# Replacements in a minibinder against a cyanobacterial phage tail assembly protein

The binder covers a mostly helical surface of a phage tail assembly protein from Cyanobacteriota, where exposed leucines and aromatic rings lie among acidic side chains.

Target sequence: MDDSMGFAFVLPKGLVDEGGKVHREGVMRFATAKDEIIGDRHPNVFDYPDYRALVMLSRTIEQLGTLPSVTPEALENLFLVDLDYLLDLYNSINPAEAELVMLGE

Starting binder, 68 residues: SEPESEEELSAIQAVLRFFHNNPSKRELLRRLAADGVSIREVVRFLLARREGDPEAEEFMRRYGLLPQ

Predicted starting complex, target first:
Amino acid sequence: MDDSMGFAFVLPKGLVDEGGKVHREGVMRFATAKDEIIGDRHPNVFDYPDYRALVMLSRTIEQLGTLPSVTPEALENLFLVDLDYLLDLYNSINPAEAELVMLGE
Amino acid sequence: SEPESEEELSAIQAVLRFFHNNPSKRELLRRLAADGVSIREVVRFLLARREGDPEAEEFMRRYGLLPQ
């Protein structure tokens, strides 16, 4: 696997799709300014701002197993341990305002 | 699959917010991971609890998701 394009990962438990297949291996890339804009403007985020986390994951996960596409709706099936893993990975790759906001964290 | 209702989106929001804001999150995650609990499962029980389902109430109590 060529890692010049992103960061390979393996989910602790794996995402179970509608056919019962488990998807564990994936690749996450850096978020771009375009991704941030799409996350902010997603229809569900206007009234439900915490949904932004699923949108950003769906944008930046380039591949997860053999899923034909990684959508926020698909990620709603995540086990909670896998969600925490992915959020931690995302934040380590894409730190926001780290010096001003994250003092002491 | 079908479009999400406002009730479903509100429940998903509550799960994500609780997850981010709970200082005992690591212990909760360990228990939920051991039992293989997904976002959709918690959402399903939140909605069922609103209808008075005693199984949903027991689920929430088991994982400490609701005040006593």

The binder's first helix runs from target Tyr48, Asp50 and Tyr51 toward Leu80 and Asp84. Its second helix, the following loop and the start of its third helix cover the target stretch from Glu76 to Asp84.

All structures and binding outcomes here are computed, not measured. Each candidate makes replacements in the incumbent, the best binder so far, and is compared with it.

## Candidate 1: p.Leu9Ser, p.Ser10Trp, p.Leu16His and p.Arg17Lys

These first-helix replacements are predicted to weaken binding greatly. In the incumbent, Leu9 rests against target Asn44, Tyr48 and Tyr51, Leu16 meets target Asp50 and Leu54, and Arg17 pairs with that aspartate. Ser10 only grazes the target. The candidate has no reliable pose, so its contacts are unknown, but making two interface leucines polar is a plausible cause.

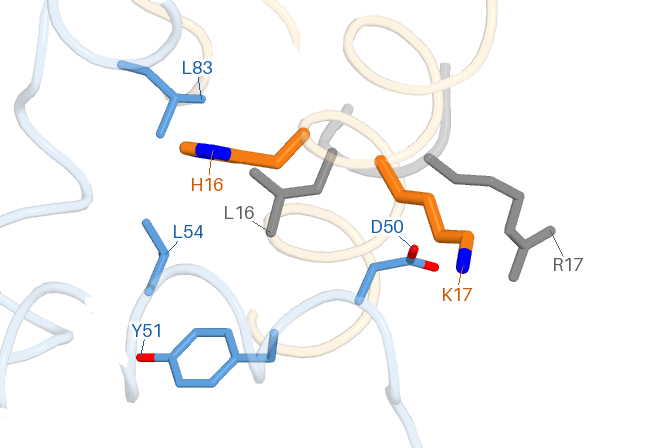
Binder p.Arg17Lys and p.Leu16His are overlaid on the earlier pose near target Asp50 and Leu54, with old side chains gray, new ones orange and target residues blue. In every panel, a dashed line is a polar contact in that particular model; the discussion ignores those that don't recur across predictions.

## Candidate 2: p.His20Arg and p.Ser38Thr

This pair is expected to enhance affinity, and both replacements carry forward. His20, in the first helix, has no stable partner, whereas the longer, positive arginine forms a salt bridge with target Asp50. In the loop, Thr38 keeps serine's contact with target Phe79 and adds Leu78. Binder Gln13 gives up a hydrogen bond to the target Asp50 side chain. Either the new charge pair or the extra packing could explain the gain.

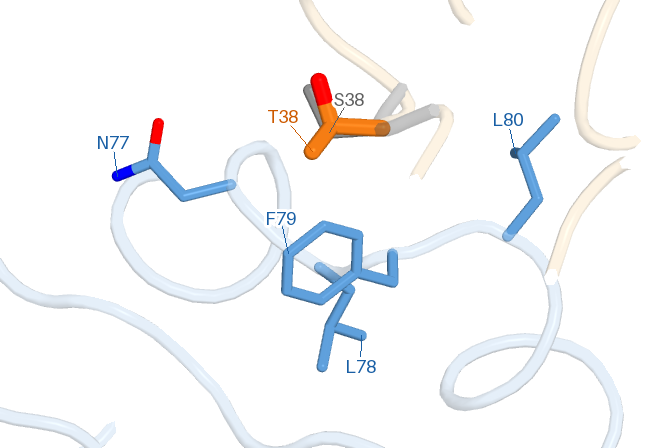
Binder p.Ser38Thr is shown beside target Leu78 and Phe79.

## Candidate 3: p.Phe19Val and p.Ile39Asp

Together, these replacements are expected to reduce affinity. Phe19 in the first helix and Ile39 in the third both touch target Leu83, and neither new residue does. Asp39 keeps the backbone hydrogen bond to target Leu78, but puts a carboxylate against target Glu76 and Leu80, probably a poor setting for negative charge. Binder Val37 also loses its backbone bond to target Leu80.

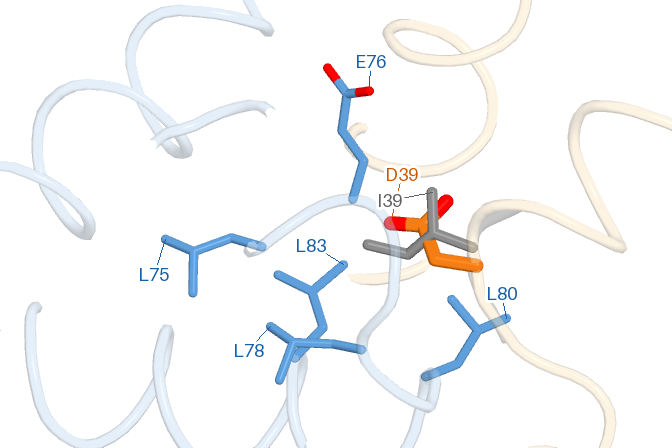
Binder p.Ile39Asp appears among target Glu76, Leu78, Leu80 and Leu83.

## Candidate 4: p.Lys25Leu

Leucine at position 25 is predicted to weaken binding. The second-helix lysine forms a salt bridge with target Asp84, while leucine finds no lasting contact. Losing that charge pair is the simplest explanation, although distant binder Glu6 also loses some contact with target Tyr48.

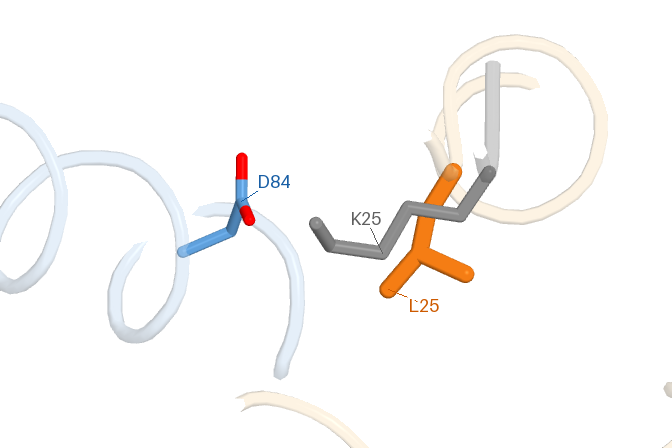
Binder p.Lys25Leu is drawn with target Asp84.

## Candidate 5: p.Ile12Val, p.Leu16Arg, p.Arg20Asn and p.Arg40Tyr

This set is expected to reduce affinity sharply. In the incumbent, Ile12 lies against target Tyr51 and Glu76, and Leu16 against target Asp50, Leu54 and Leu83. Binder Arg20 and Arg40 pair with target Asp50 and Glu76, respectively. No dependable complex emerges for the candidate. Removing both arginines while placing a charge beside the target's leucines may be responsible.

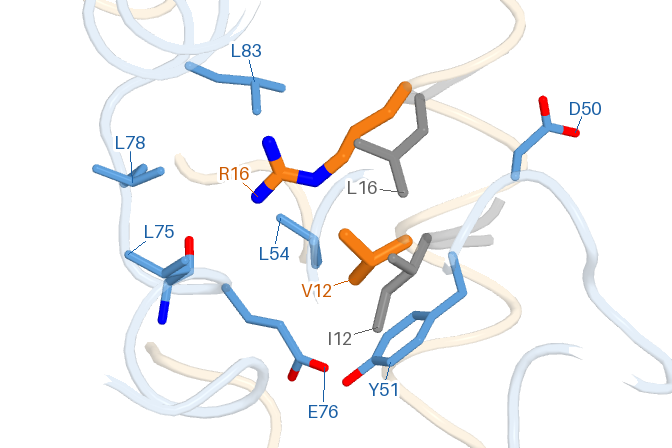
Binder p.Leu16Arg and p.Ile12Val are superimposed on the earlier pose near target Tyr51, Leu54, Glu76 and Leu83.

## Candidate 6: p.Leu16Val

Valine at position 16 is predicted to strengthen binding, and it joins the incumbent. Leucine touches target Asp50, Leu54 and Leu83, while valine keeps only Leu54. Binder Phe19 also loses touch with target Leu83. The contacts alone do not explain the gain, though a smaller nonpolar group may let the first helix settle more comfortably.

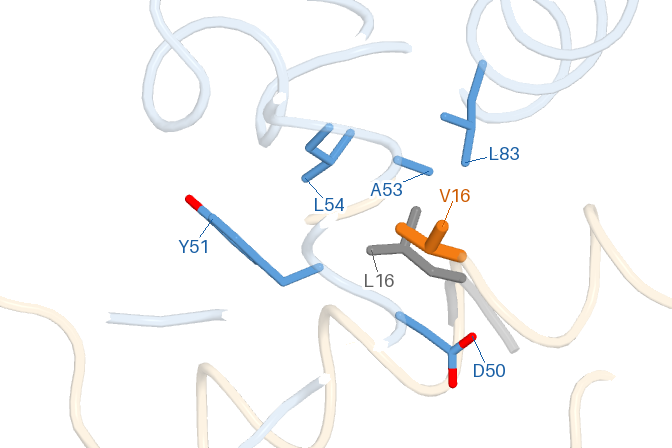
Binder p.Leu16Val is shown with target Asp50, Leu54 and Leu83.

## Candidate 7: p.Gln13Glu, p.Arg17Tyr, p.Thr38Leu and p.Arg40His

Much weaker binding is predicted for this combination. Glu13 keeps glutamine's contacts but brings a negative charge near target Asp50, just as Tyr17 gives up the salt bridge to it. His40 hardly reaches target Glu76 and Asn77, which arginine holds by a salt bridge and a hydrogen bond. Leu38 retains target Phe79 but loses Leu78. A poorer charge match to this acidic surface is the likely common thread.

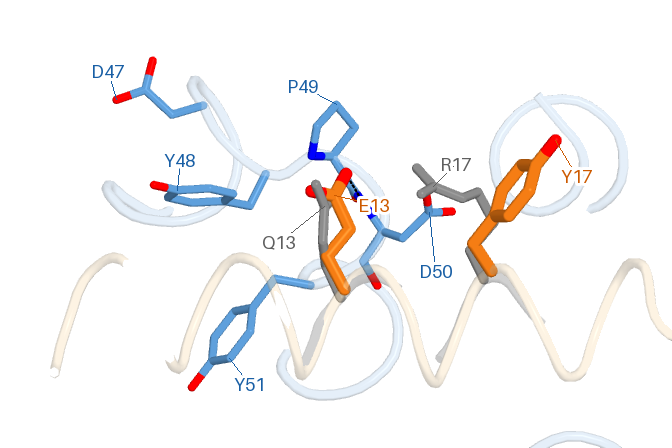
Binder p.Gln13Glu and p.Arg17Tyr appear beside target Tyr48 and Asp50.

## Candidate 8: p.Phe19Leu and p.Thr38Ser

Predicted affinity is about unchanged with this pair, so the incumbent stays. Phe19 touches target Leu80 and Asp84, whereas leucine touches Leu83, Asp84 and Leu87. Ser38 keeps target Phe79 and drops Leu78. The replacements may each be neutral, or their effects may cancel.

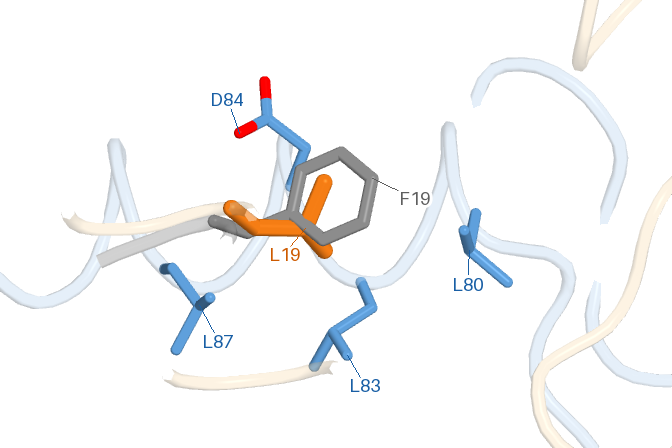
Binder p.Phe19Leu is drawn among target Leu80, Leu83, Asp84 and Leu87.

## Candidate 9: p.Arg17His and p.Thr38Trp

These replacements are expected to leave affinity much the same, and neither is kept. His17 trades arginine's salt bridge with target Asp50 for a hydrogen bond, perhaps enough while binder Arg20 supplies the charge. Trp38 stays on target Phe79 and exchanges Leu78 for Asn77, suggesting that this loop position has room for bulk.

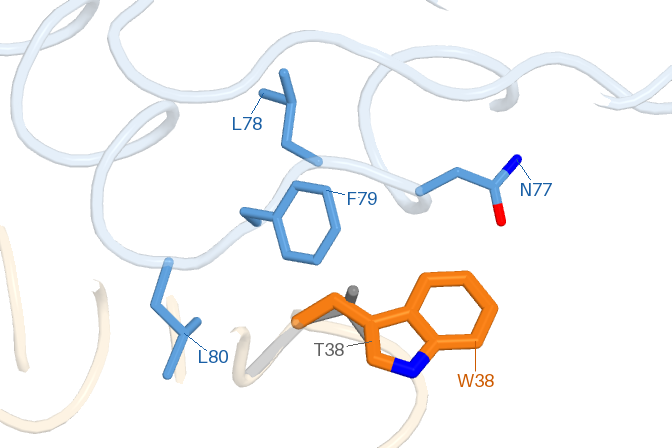
Binder p.Thr38Trp is shown near target Asn77, Leu78 and Phe79.

## Candidate 10: p.Phe19Tyr, p.Leu29Tyr, p.Val37Thr and p.Thr38Ile

This group is predicted to weaken binding severely. The incumbent's Phe19 and Leu29 both meet target Asp84, while its Val37 and Thr38 lie along target Leu78 to Leu80. The candidate cannot be placed with confidence. New hydroxyl groups near target Leu80 and a bulky ring on the binder's second helix are possible causes.

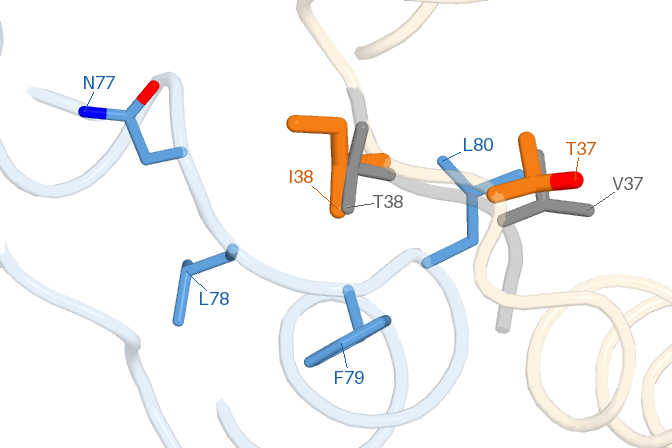
Binder p.Thr38Ile and p.Val37Thr appear with target Leu78, Phe79 and Leu80.

## Candidate 11: p.Ser1Asn and p.Phe19Trp

A large reduction in affinity is expected from this pair. Binder position 1 makes no persistent contact in either form, so suspicion falls on Trp19. It gains a hydrogen bond to target Asp84 but shifts from Leu80 to Leu83, and binder Ile39 also leaves target Leu80. The larger ring may disrupt packing by more than a hydrogen bond can repay.

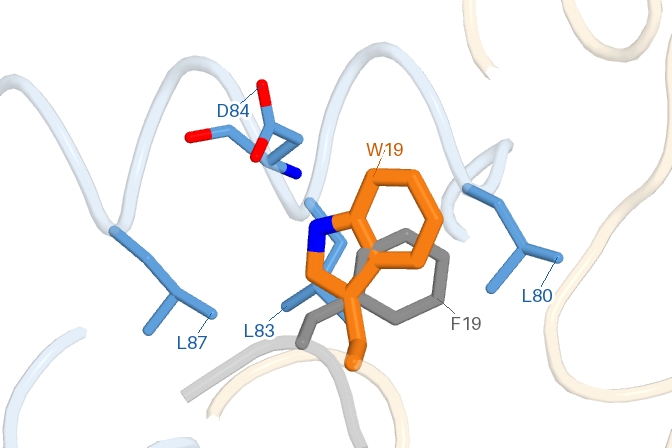
Binder p.Phe19Trp is drawn beside target Leu80, Leu83 and Asp84.

## Candidate 12: p.Glu6Ala, p.Leu9Glu, p.Phe19Leu and p.Leu29Val

These replacements are expected to reduce affinity greatly. In the incumbent, Glu6 hydrogen-bonds to target Tyr48, Leu9 rests on that same ring, and Phe19 and Leu29 meet target Asp84. The new pose is too uncertain to interpret. Since Leu19 is tolerated in candidate 8, the other replacements look more suspect, especially the charge at position 9.

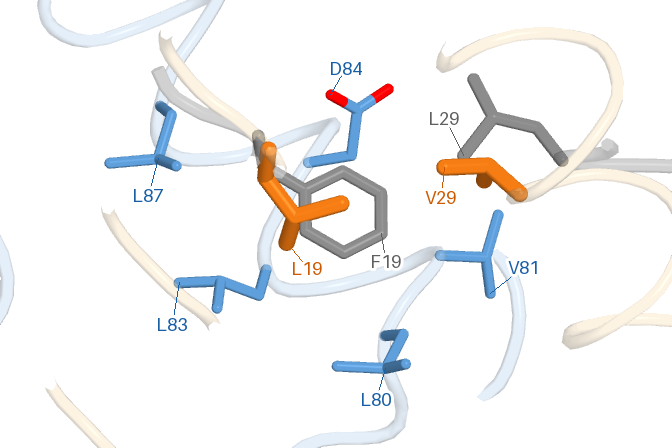
Binder p.Phe19Leu and p.Leu29Val are shown with target Leu80, Val81 and Asp84.

## Candidate 13: p.Gln13Met

Methionine alone is predicted to weaken binding drastically. Gln13 lies against target Tyr48 and Asp50 and hydrogen-bonds to the latter's backbone. Methionine is similar in size but lacks the amide. With no trustworthy pose to inspect, the inference is that this bond helps position the first helix.

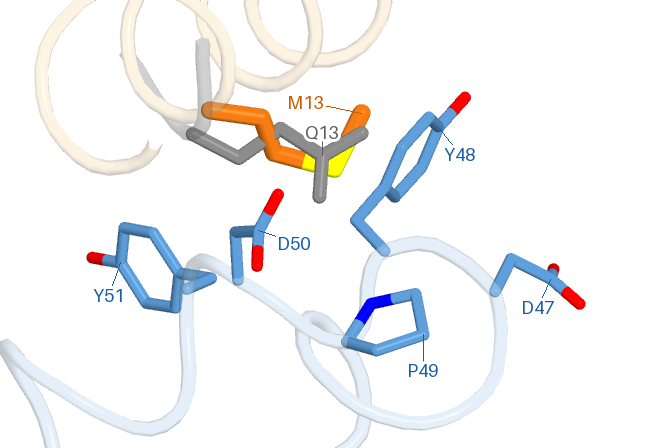
Binder p.Gln13Met appears next to target Tyr48, Pro49 and Asp50.

## Candidate 14: p.Leu9Asp

With aspartate at position 9, predicted affinity falls steeply. Leucine nestles among target Asn44, Tyr48 and Tyr51, while the candidate finds no convincing placement. A short carboxylate would probably cover those rings poorly and be costly to remove from water. This single replacement supports the suspicion about position 9 in candidates 1 and 12.

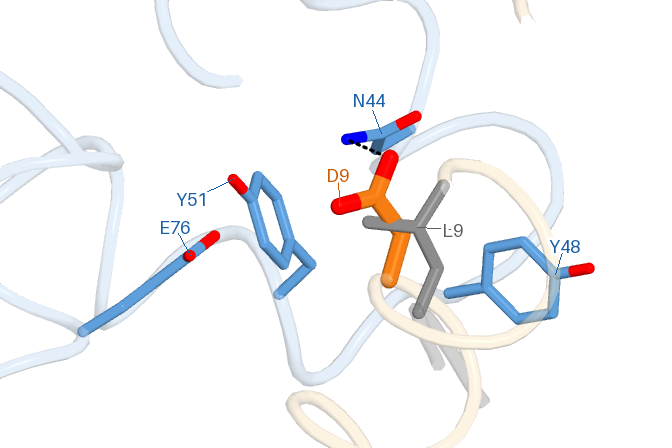
Binder p.Leu9Asp is drawn among target Asn44, Tyr48 and Tyr51.

## Candidate 15: p.Val42Ile

Isoleucine at this third-helix position is expected to reduce affinity by a wide margin. Both side chains touch target Leu80, but binder Val37 now loses its packing and backbone hydrogen bond there. Binder Thr38 and Arg40 gain contacts around target Glu73, Glu76 and Asn77. The extra carbon may push the binder's loop out of position.

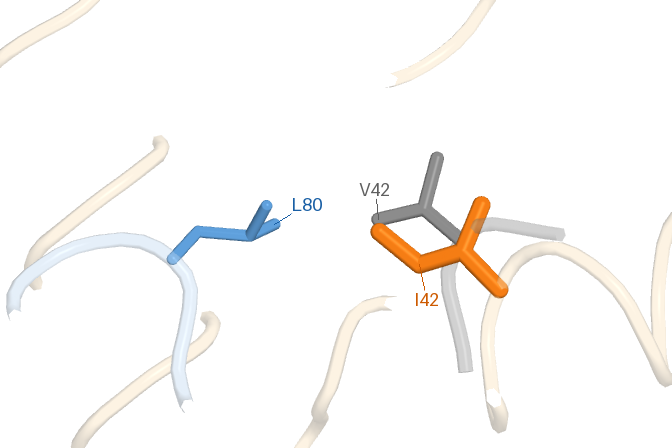
Binder p.Val42Ile is shown with target Leu80.

## Candidate 16: p.Asn21Asp and p.Val42Ile

This pair is predicted to weaken binding greatly. First-helix position 21 has no stable target partner before or after. Ile42 still meets target Leu80, but binder Val37 and Ile39 no longer rest against it. Given candidate 15, the isoleucine is probably enough to account for the loss.

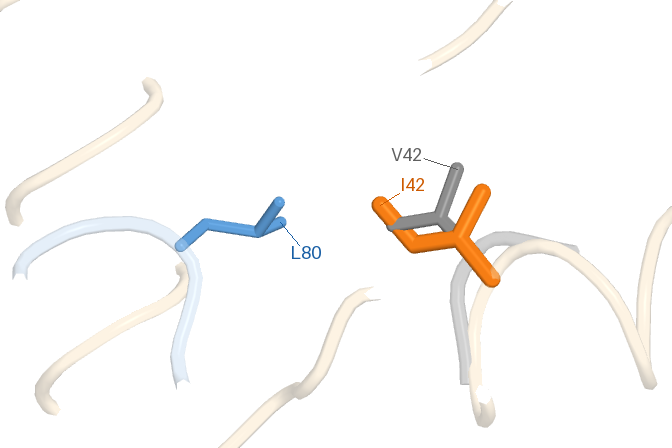
Binder p.Val42Ile appears beside target Leu80.

## Candidate 17: p.Phe19Leu, p.Asn21Arg, p.Leu29Ile and p.Gly36Asn

This combination is expected to enhance affinity and becomes the incumbent. In the loop, Gly36 only brushes the target, whereas asparagine hydrogen-bonds to target Lys13 and lies against Phe79. Ile29 keeps target Asp84 and adds Val81. Leu19 exchanges target Leu80 for Leu83 and Leu87, while binder Val15 picks up the Leu80 contact. Arg21, like the asparagine before it, has no steady partner. The broader coverage plausibly helps, but no single replacement can take the credit.

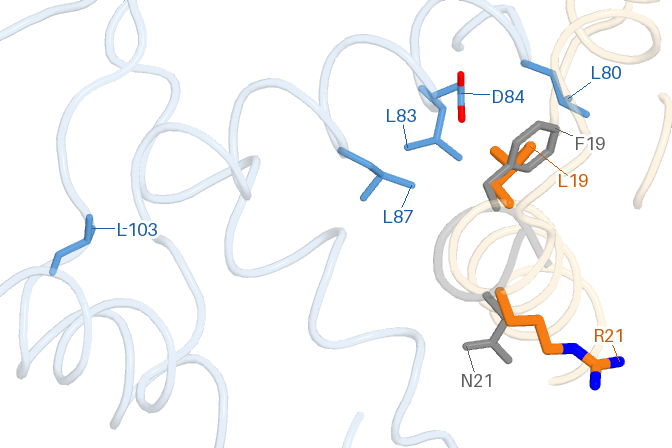
Binder p.Phe19Leu and p.Asn21Arg are drawn with target Leu80, Leu83, Asp84 and Leu87.

## The resulting design

Candidate 17 is the best overall, with a confidently modelled interface and far stronger predicted binding than the start. It carries p.Leu16Val, p.Phe19Leu, p.His20Arg, p.Asn21Arg, p.Leu29Ile, p.Gly36Asn and p.Ser38Thr.

Final sequence: SEPESEEELSAIQAVVRFLRRNPSKRELIRRLAADNVTIREVVRFLLARREGDPEAEEFMRRYGLLPQ

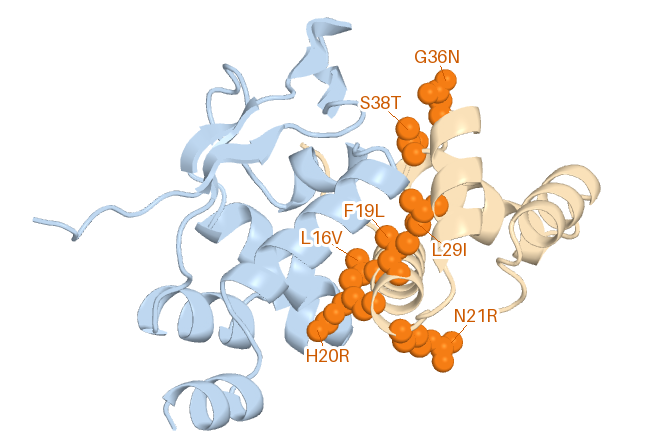
The whole final complex shows the target in pale blue and the binder in pale orange, with side chains that differ from the start as orange spheres.

## What this target wants from a binder

The predictions favor closely fitted nonpolar side chains: binder Leu9 against target Tyr48 and Tyr51, a compact Val16 against target Leu54, and Ile39 and Val42 against target Leu80. Leucine or phenylalanine suits binder position 19, while position 38 appears more permissive.

They also favor positive partners for the target's acids: binder Arg17 and Arg20 for target Asp50, binder Lys25 for target Asp84, and binder Arg40 for target Glu76. The preferred design keeps Gln13's hydrogen bond to the target backbone, along with backbone bonds from binder Val37 and Ile39 to target Leu80 and Leu78.

The clearest things to avoid, each predicted to weaken binding alone, are aspartate at binder position 9, methionine at 13, leucine at 25 and isoleucine at 42. Tryptophan at 19, polar residues at 16 and acids at 13 or 39 also look unfavorable, though that evidence comes only from combined replacements.